The target was a probable NarL family two-component response regulator from bacteria.

Target sequence: MNNNMEIENNYDLTDREIEVLKLIVAGQSNKAIGKKLFITHHTVKAHLTQIYKKLGVENRTSAAIKAKDDGIIPHQDSKQP

Starting antibody Fv, numbered sequentially along each chain: VH: QVQLQESGPGLVKPSETLSLTCTVSGFSVSSYAKHWVRQAPGKGLEWLGVIYVLGDINYNTPFTSRLTISVDTSKNQFSLKLSSVTAADTAVYYCARDYDDYIDHWGQGTLVTVSS VL: EIVLTQSPDFQSVTPKEKVTITCRASQSVLELLHWYQQKPDQSPKLLIKHTSTLESGIPSRFSGSGSGTDFTLTINSLEAEDAATYYCQQQASSPYTFGQGTKLEIK

The two are predicted to dock like this:
């Protein structure tokens, strides 16, 4: 069965945490995330602390890997070489 | 000079759809998370929903089947539609701008009365 | 959903008194707890953001404190123009919620 584009939130991530995690997966810095979402970089850090705790990871690289592996953030369908 | 201004009909018949538009100025409607909040006469504030910068939307639980929030970037507006209204939906409706996970600016509010 | 319970619902106070309003959350909202003031026939106005940060232009007699589940708004020397309804609000978890409000009247 084709199960593409579903976001699985088995970790009780908030809406803001999902937004931040999407941009983590996209490789953006805390300041860039803050500018894009109209929140301060201090608020980005606070969301990341909760994301790391909920995902059981220690850093942004592990968070990005887990987000993709567990289907929290789907793979980007438009691949760039 | 951030401003938000609600507009729409002040009277809606039961079972019909309440439709409001928030026109914003001093910022792009495609920026900032944006909320709808209402207040029944003599009652407290009730959060209805939010649309985020990346386009995700979340609605308060009792409204998930009746509420639609949308954005029109060409008009610098975002909108609310609430279907199947009853007298319990009579309220002042506010649009609001979110910065840094709090509401920093509110619209003036518009009273919508649901009555035959 | 996170329920915010304010206390008291209503208080009649004398000018220059210290007023304390509490907001208790049914589960932790971290520091994502904000306070708004609403005067009759007006839109709400932000007073305090992120528990304790005073919004620009708000008099220093207002302050906020607390953490996790227990929060306090303090008005240190009440002025007549402070007669209003005060709401706490959380944005830690959707659905975002407001307290039921605390109405202050001046004797």
């Amino acid at each position: 069965m084709n199960n593409n584009m579903e976001i699985e939130n088995n970790y009780d991530l908030t809406d803001r945490e999902i937004e931040v995690l999407k941009l983590i997966v996209a490789g953006q810095s805390n300041k860039a995330i803050g500018k894009k979402l109209f929140i301060t970089h201090h608020t980005v850090k606070a969301h990341l602390t909760q994301i790391y705790k909920k995902l059981g990871v220690e850093n942004r690289t592990s968070a990005a890997i887990k987000a993709k592996d567990d289907g929290i953030i789907p793979h980007q369908d438009s691949k760039q070489p | 000079q951030v401003q938000l201004q609600e507009s729409g009909p002040g009277l809606v018949k039961p079972s019909e759809t309440l439709s409001l538009t928030c026109t914003v100025s001093g910022f792009s409607v495609s920026s900032y998370a944006k909320h709808w909040v209402r207040q029944a006469p003599g009652k407290g504030l009730e959060w209805l929903g939010v649309i985020y910068v990346l386009g995700d939307i979340n609605y308060n639980t009792p409204f998930t089947s009746r509420l639609t929030i949308s954005v029109d970037t060409s008009k610098n507006q975002f909108s609310l539609k609430l279907s199947s209204v009853t007298a319990a939906d009579t309220a002042v409706y506010y649009c609001a701008r979110d910065y840094d996970d709090y509401i920093d600016h509110w619209g003036q509010g518009t009273l919508v009365t649901v009555s035959s | 959903e996170i329920v915010l319970t304010q206390s008291p619902d209503f208080q009649s106070v004398t000018p220059k008194e210290k007023v304390t309003i509490t907001c208790r959350a049914s589960q932790s909202v971290l520091e994502l707890l904000h306070w708004y003031q609403q005067k009759p026939d007006q839109s709400p106005k932000l007073l305090i953001k992120h528990t304790s940060t005073l919004e620009s232009g708000i008099p220093s007699r207002f302050s906020g404190s607390g953490s996790g589940t227990d929060f306090t708004l303090t008005i240190n020397s009440l002025e007549a123009e402070d007669a209003a309804t005060y709401y706490c609000q959380q944005q830690a978890s959707s659905p975002y919620t407001f307290g039921q409000g605390t109405k202050l009247e001046i004797k």

Every structure and every effect on binding described here was computed, not measured.

The first mutant combined heavy-chain Y32S and Y99H, replacing two tyrosines that rested against the target's F38. For binding, the pair was predicted to be highly detrimental. The antibody could no longer be placed reliably on the target. The two rings may have sheltered the hydrophobic F38 in a way that serine and histidine could not.

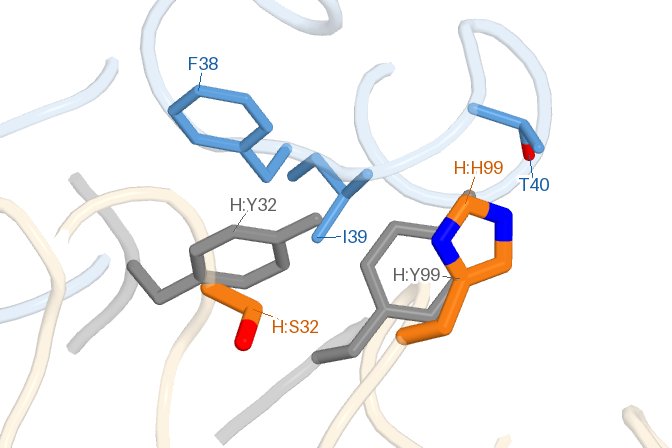
Heavy-chain Y99H and Y32S, with old side chains in gray, new ones in orange and target F38, I39 and T40 in blue. Throughout, dashed lines are the polar contacts of just the one model drawn; the text follows the consensus of the predictions, so the two can differ.

Next came heavy-chain S31I and Y52H. S31 had touched target F38, while Y52 lay across target D15, R16 and E19 and hydrogen-bonded to D15. Under these changes, predicted binding was far worse, with no dependable structure. Histidine may have been too short to stand in for tyrosine, though either change could have been responsible.

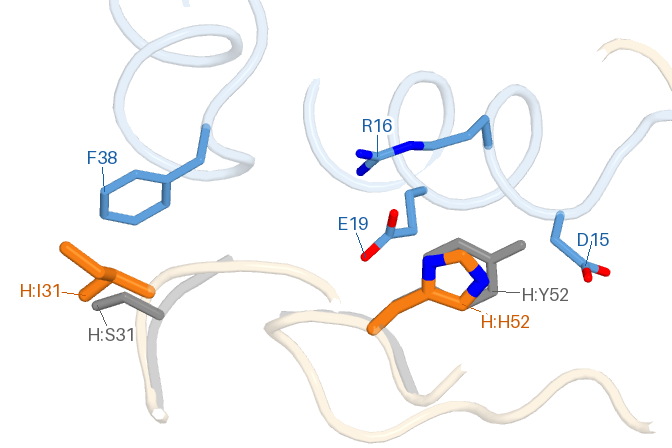
Heavy-chain Y52H and S31I, overlaid on the parent's pose, with target D15, R16, E19 and F38.

Light-chain L30G and E55D altered a leucine that leaned on target Q50 and a glutamate with no lasting target contact. Together they pushed modelled binding sharply downward and left the docking uncertain. L30G seemed the likelier cause, since glycine gives up the side chain and loosens the loop.

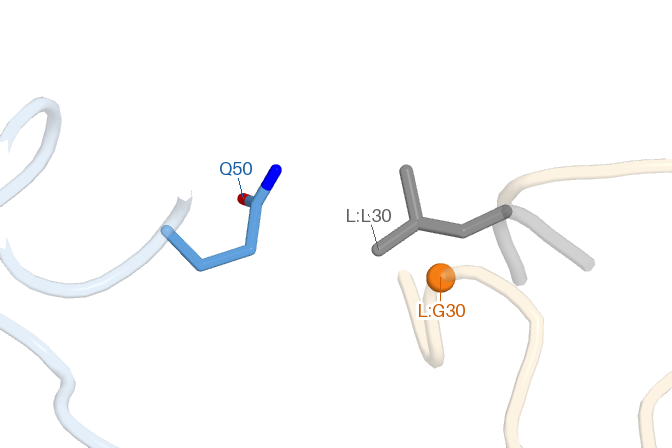
Light-chain L30G beside target Q50.

Heavy-chain Y32L and Y99F returned to the tyrosines around target F38, this time with purely hydrophobic replacements. When they entered the parent, computed binding declined steeply. No trustworthy complex emerged. Greasy side chains alone were apparently not enough, so the ring at 32, the hydroxyl at 99 or both may have mattered.

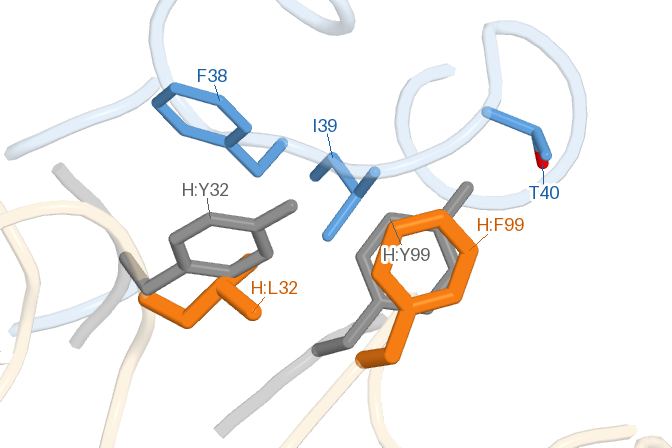
Heavy-chain Y99F and Y32L with target F38, I39 and T40.

Another mutant paired heavy-chain Y32R, against target F38, with light-chain S94D, where the serine had grazed target D15. The prediction for binding was strongly unfavorable, and the new contacts could not be resolved. Plausibly, arginine was a poor partner for a phenyl ring, or the new aspartate was repelled by D15.

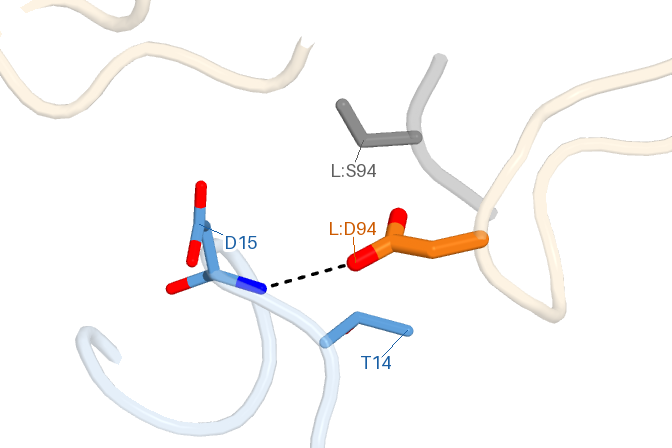
Light-chain S94D near target T14 and D15.

Heavy-chain V53I added a single carbon to a valine nestled against target L37. With this change alone, expected binding was much worse. The model found no convincing fit, which suggested that this spot had little room for a longer side chain, even one of the same chemistry.

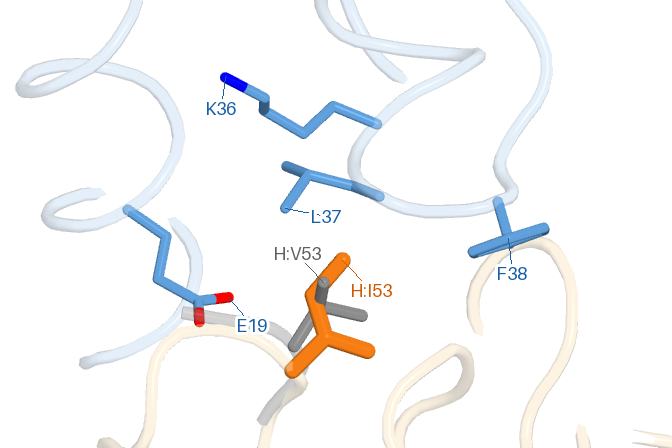
Heavy-chain V53I among target E19, K36, L37 and F38.

Heavy-chain Y52L, N58F and D100E arrived together. Y52 and N58 had both hydrogen-bonded to target D15. D100 had made a backbone-to-backbone hydrogen bond with target F38, touched I39 and hydrogen-bonded to T40 and T43. The trio drove predicted binding far down, leaving no reliable structure. Leucine and phenylalanine side chains cannot donate hydrogen bonds, and the longer glutamate may have overshot the threonines.

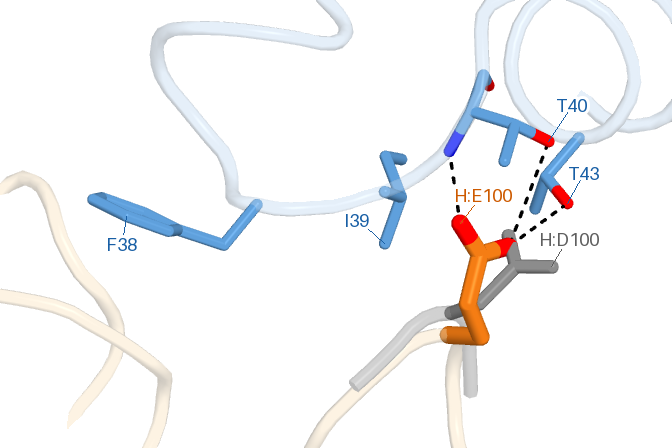
Heavy-chain D100E with target F38, I39, T40 and T43.

The following mutant carried heavy-chain S31D and D56N plus light-chain Q91L. S31 had sat against target F38, D56 had formed a salt bridge with target K22, and Q91 had no regular target partner. Once these were introduced, predicted binding improved, and the mutant became the parent.

D31 still met F38, N56 only brushed target D15, I18, E19 and K22, and L91 stayed off the target. These contacts did not explain the gain. Removing a negative charge near D15 and E19 might have outweighed the lost salt bridge, but none of the changes was tested alone.

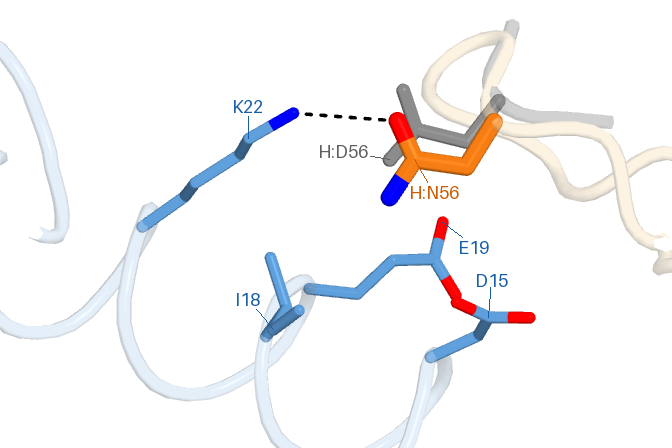
Heavy-chain D56N near target D15, I18, E19 and K22.

That parent received heavy-chain Y32W, L54H and D101Q. Y32 had touched target F38, and L54 had lain against target E19, K22, L23 and L37. D101 had a salt bridge to target R16 and a hydrogen bond to H47. For binding, the set was computed to be very damaging. With no credible complex to inspect, crowding by tryptophan, lost hydrophobic contact and the missing charge all remained possible causes.

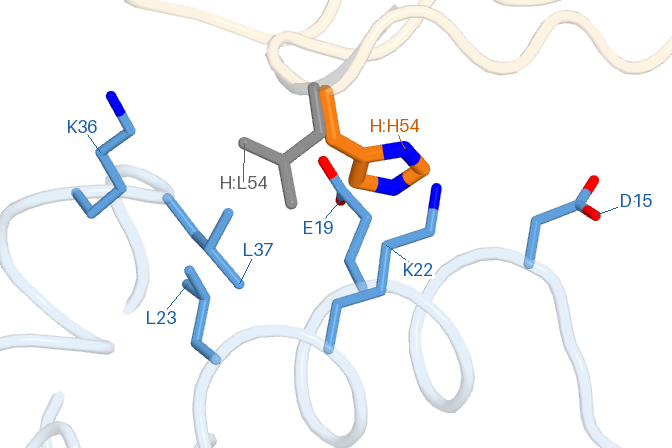
Heavy-chain L54H, overlaid on the parent's pose, with target E19, K22, L23 and L37.

Heavy-chain I57T and D101G changed an isoleucine with no steady hold on the target and the aspartate that gripped target R16 and H47. Under this pair, modelled binding was far weaker. T57 stayed out of contact, and G101 only skimmed R16. Heavy-chain Y52 regained a hydrogen bond to target D15 that the parent lacked, but light-chain L30 left target Q50. Losing the aspartate's interactions was the most likely cost.

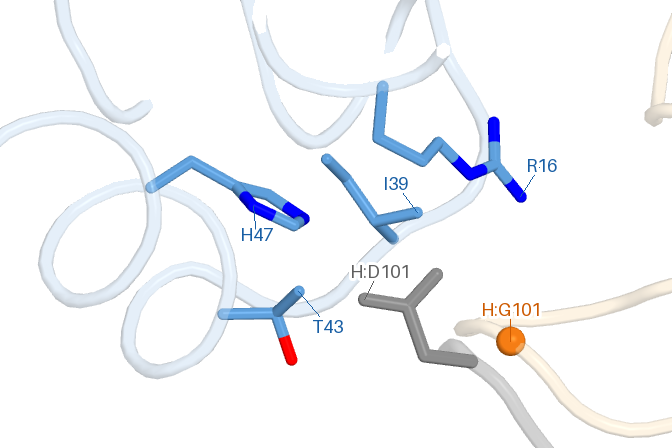
Heavy-chain D101G with target R16, I39, T43 and H47.

Heavy-chain V53I then reappeared alongside N56L and D98V. V53 had touched target L37 and bonded through its backbone to E19, N56 had lightly met the helix around E19, and D98 had a salt bridge with target R16. The combination pushed expected binding a long way down, and its geometry was uncertain. V53I had been enough to do that before, so this said little about its companions.

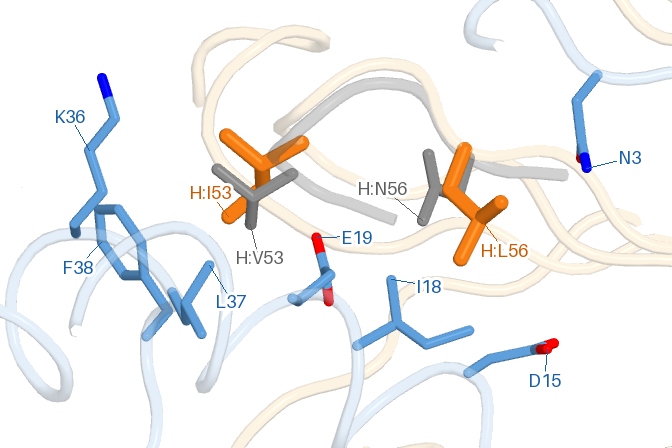
Heavy-chain V53I and N56L with target D15, I18, E19 and L37.

Heavy-chain D31I swapped the aspartate beside target F38 for a hydrophobic residue. When it went into the parent, predicted binding fell sharply, with no well-defined complex. Isoleucine looks like a natural partner for phenylalanine, but this position seemed to prefer a small polar residue. The same preference could have hurt the earlier mutant containing S31I.

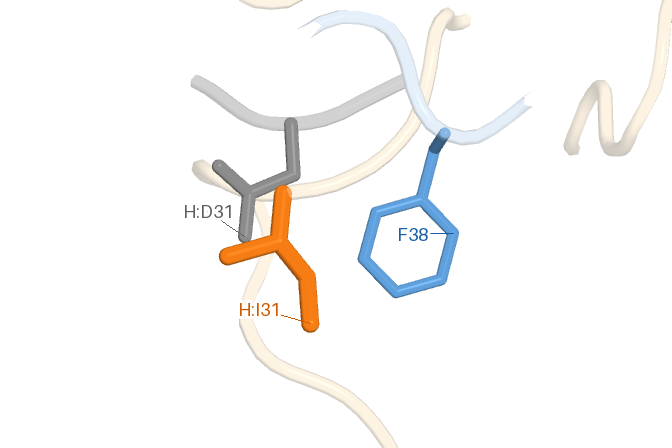
Heavy-chain D31I beside target F38.

Heavy-chain Y32I and D100L came with light-chain E31D. Y32 had flanked target F38, D100 had bonded to target F38, T40 and T43, and E31 had just reached target H42. The modelled effect on binding was severely detrimental, and the docking was unresolved. Leucine's inability to accept the threonines' hydrogen bonds was one plausible reason, and the lost ring at 32 was another.

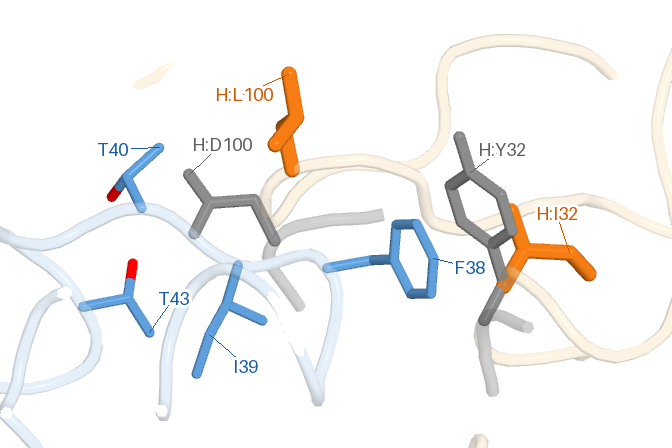
Heavy-chain D100L and Y32I with target F38, I39, T40 and T43.

Heavy-chain Y52A and N58V replaced the tyrosine covering target D15, R16 and E19 and the asparagine hydrogen-bonded to D15. With both in place, computed binding was worse. A52 made only glancing contact with E19, while V58 touched D15 without bonding to it. The loss probably reflected less coverage of the helix, the missing hydrogen bond, or both.

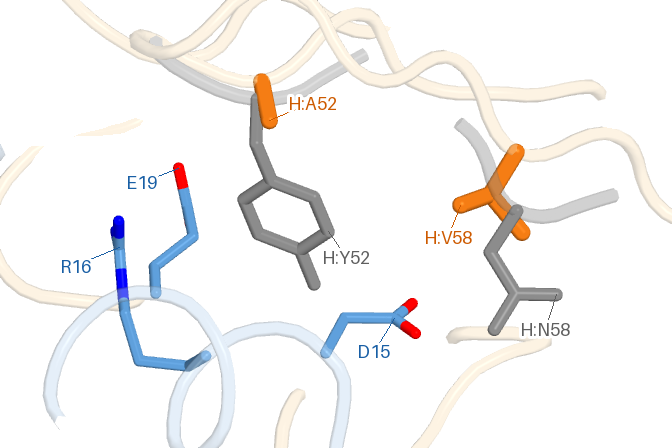
Heavy-chain Y52A and N58V facing target D15, R16 and E19.

Heavy-chain N58S changed that same partner of target D15, joined by light-chain A92N at the fringe of target T14. These pushed predicted binding upward, and both were carried forward in a new parent.

S58 kept the hydrogen bond to D15, and heavy-chain Y52 and light-chain Y96 now bonded to it as well. N92 still only grazed T14. The smaller serine may have let other donors gather around the aspartate, although a contribution from A92N could not be excluded.

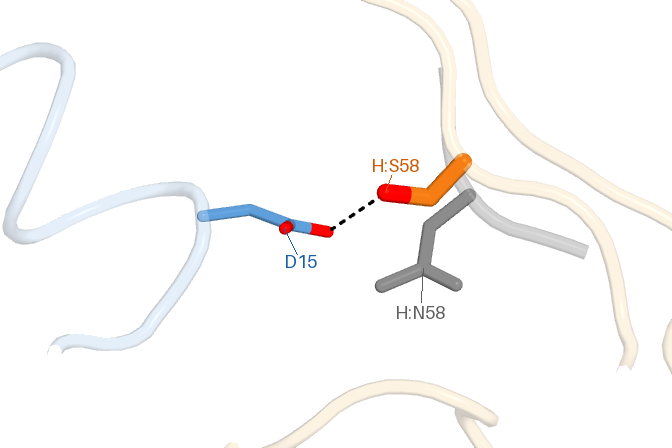
Heavy-chain N58S beside target D15.

Light-chain N92D then put a charge on the residue skimming target T14. On its introduction, expected binding declined drastically, and no reliable arrangement was found. Asparagine and aspartate are nearly the same shape, so charge was the likely culprit, perhaps through repulsion from nearby target D15.

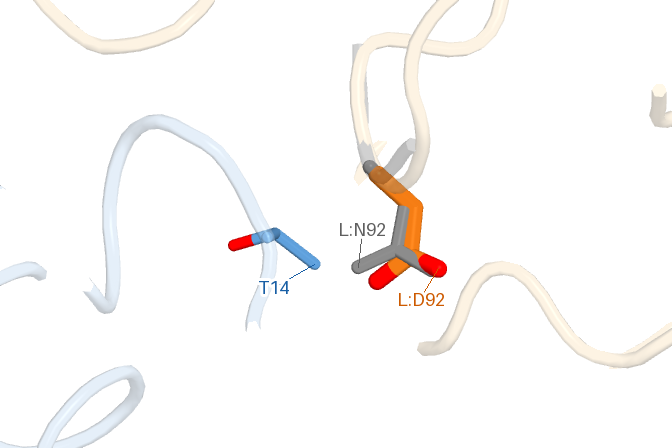
Light-chain N92D, overlaid on the parent's pose, next to target T14.

Heavy-chain D100V and light-chain H50N replaced the aspartate bonded to target F38, T40 and T43 and a histidine in faint contact with T43. For binding, they were predicted to be very harmful. The complex could not be modelled with confidence. Valine presumably left the threonines without a partner, though D100 was again not changed alone.

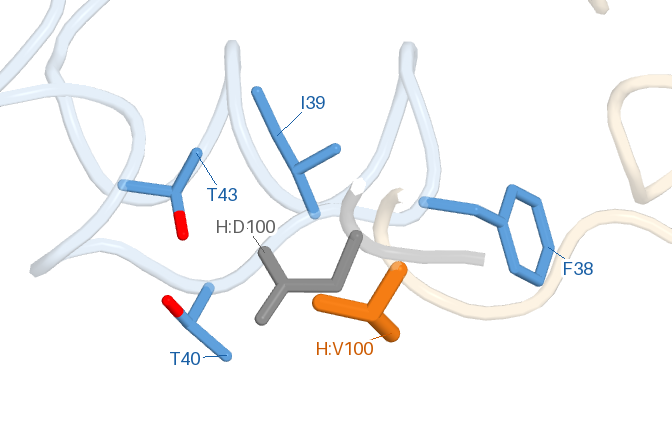
Heavy-chain D100V with target F38, I39, T40 and T43.

Heavy-chain D98V, now by itself, removed an aspartate that formed a salt bridge with target R16. Under this change, predicted binding was better, and it was kept. V98 had no persistent target contact, while light-chain S94 replaced light-chain Y96 as a hydrogen-bond partner of target D15. The contacts gave no clear explanation. Since heavy-chain D101 still paired with R16, a second acid may have cost more to bury than it returned.

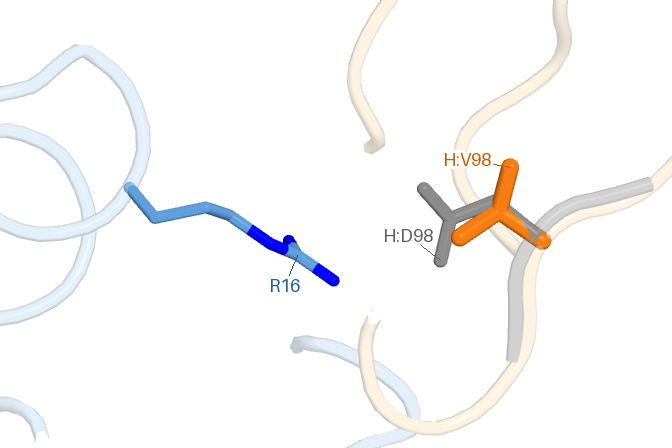
Heavy-chain D98V near target R16.

That mutant was the best overall, with predicted binding far better than the start's and a confidently modelled interface. It carried heavy-chain S31D, D56N, N58S and D98V, plus light-chain Q91L and A92N.

Final sequence: VH: QVQLQESGPGLVKPSETLSLTCTVSGFSVSDYAKHWVRQAPGKGLEWLGVIYVLGNISYNTPFTSRLTISVDTSKNQFSLKLSSVTAADTAVYYCARVYDDYIDHWGQGTLVTVSS VL: EIVLTQSPDFQSVTPKEKVTITCRASQSVLELLHWYQQKPDQSPKLLIKHTSTLESGIPSRFSGSGSGTDFTLTINSLEAEDAATYYCQQLNSSPYTFGQGTKLEIK

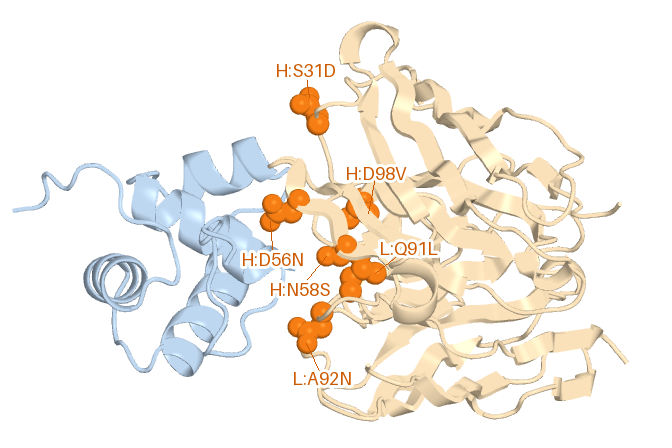
The final complex, with the target in pale blue, the antibody in pale orange and side chains that differ from the start as orange spheres.

Around target F38, the predictions favored tyrosines at heavy-chain 32 and 99, with serine or aspartate rather than isoleucine at 31. Against target L37, they favored valine at heavy-chain 53, where even isoleucine was costly, and leucine at 54. Aspartate suited heavy-chain 100, facing target T40 and T43, and 101, facing R16 and H47. At the edge, light-chain L30 met target Q50 and light-chain E31 bonded to target H42. Most of these preferences rested on mutants with several changes at once.

Target D15 was best served by neutral hydrogen-bond donors: tyrosine at heavy-chain 52, and serines at heavy-chain 58 and light-chain 94. The predictions argued against adding acids nearby, most clearly at light-chain 92. They also did not reward every salt bridge, since the best design gave up those at heavy-chain 56 and 98 and kept the one at 101.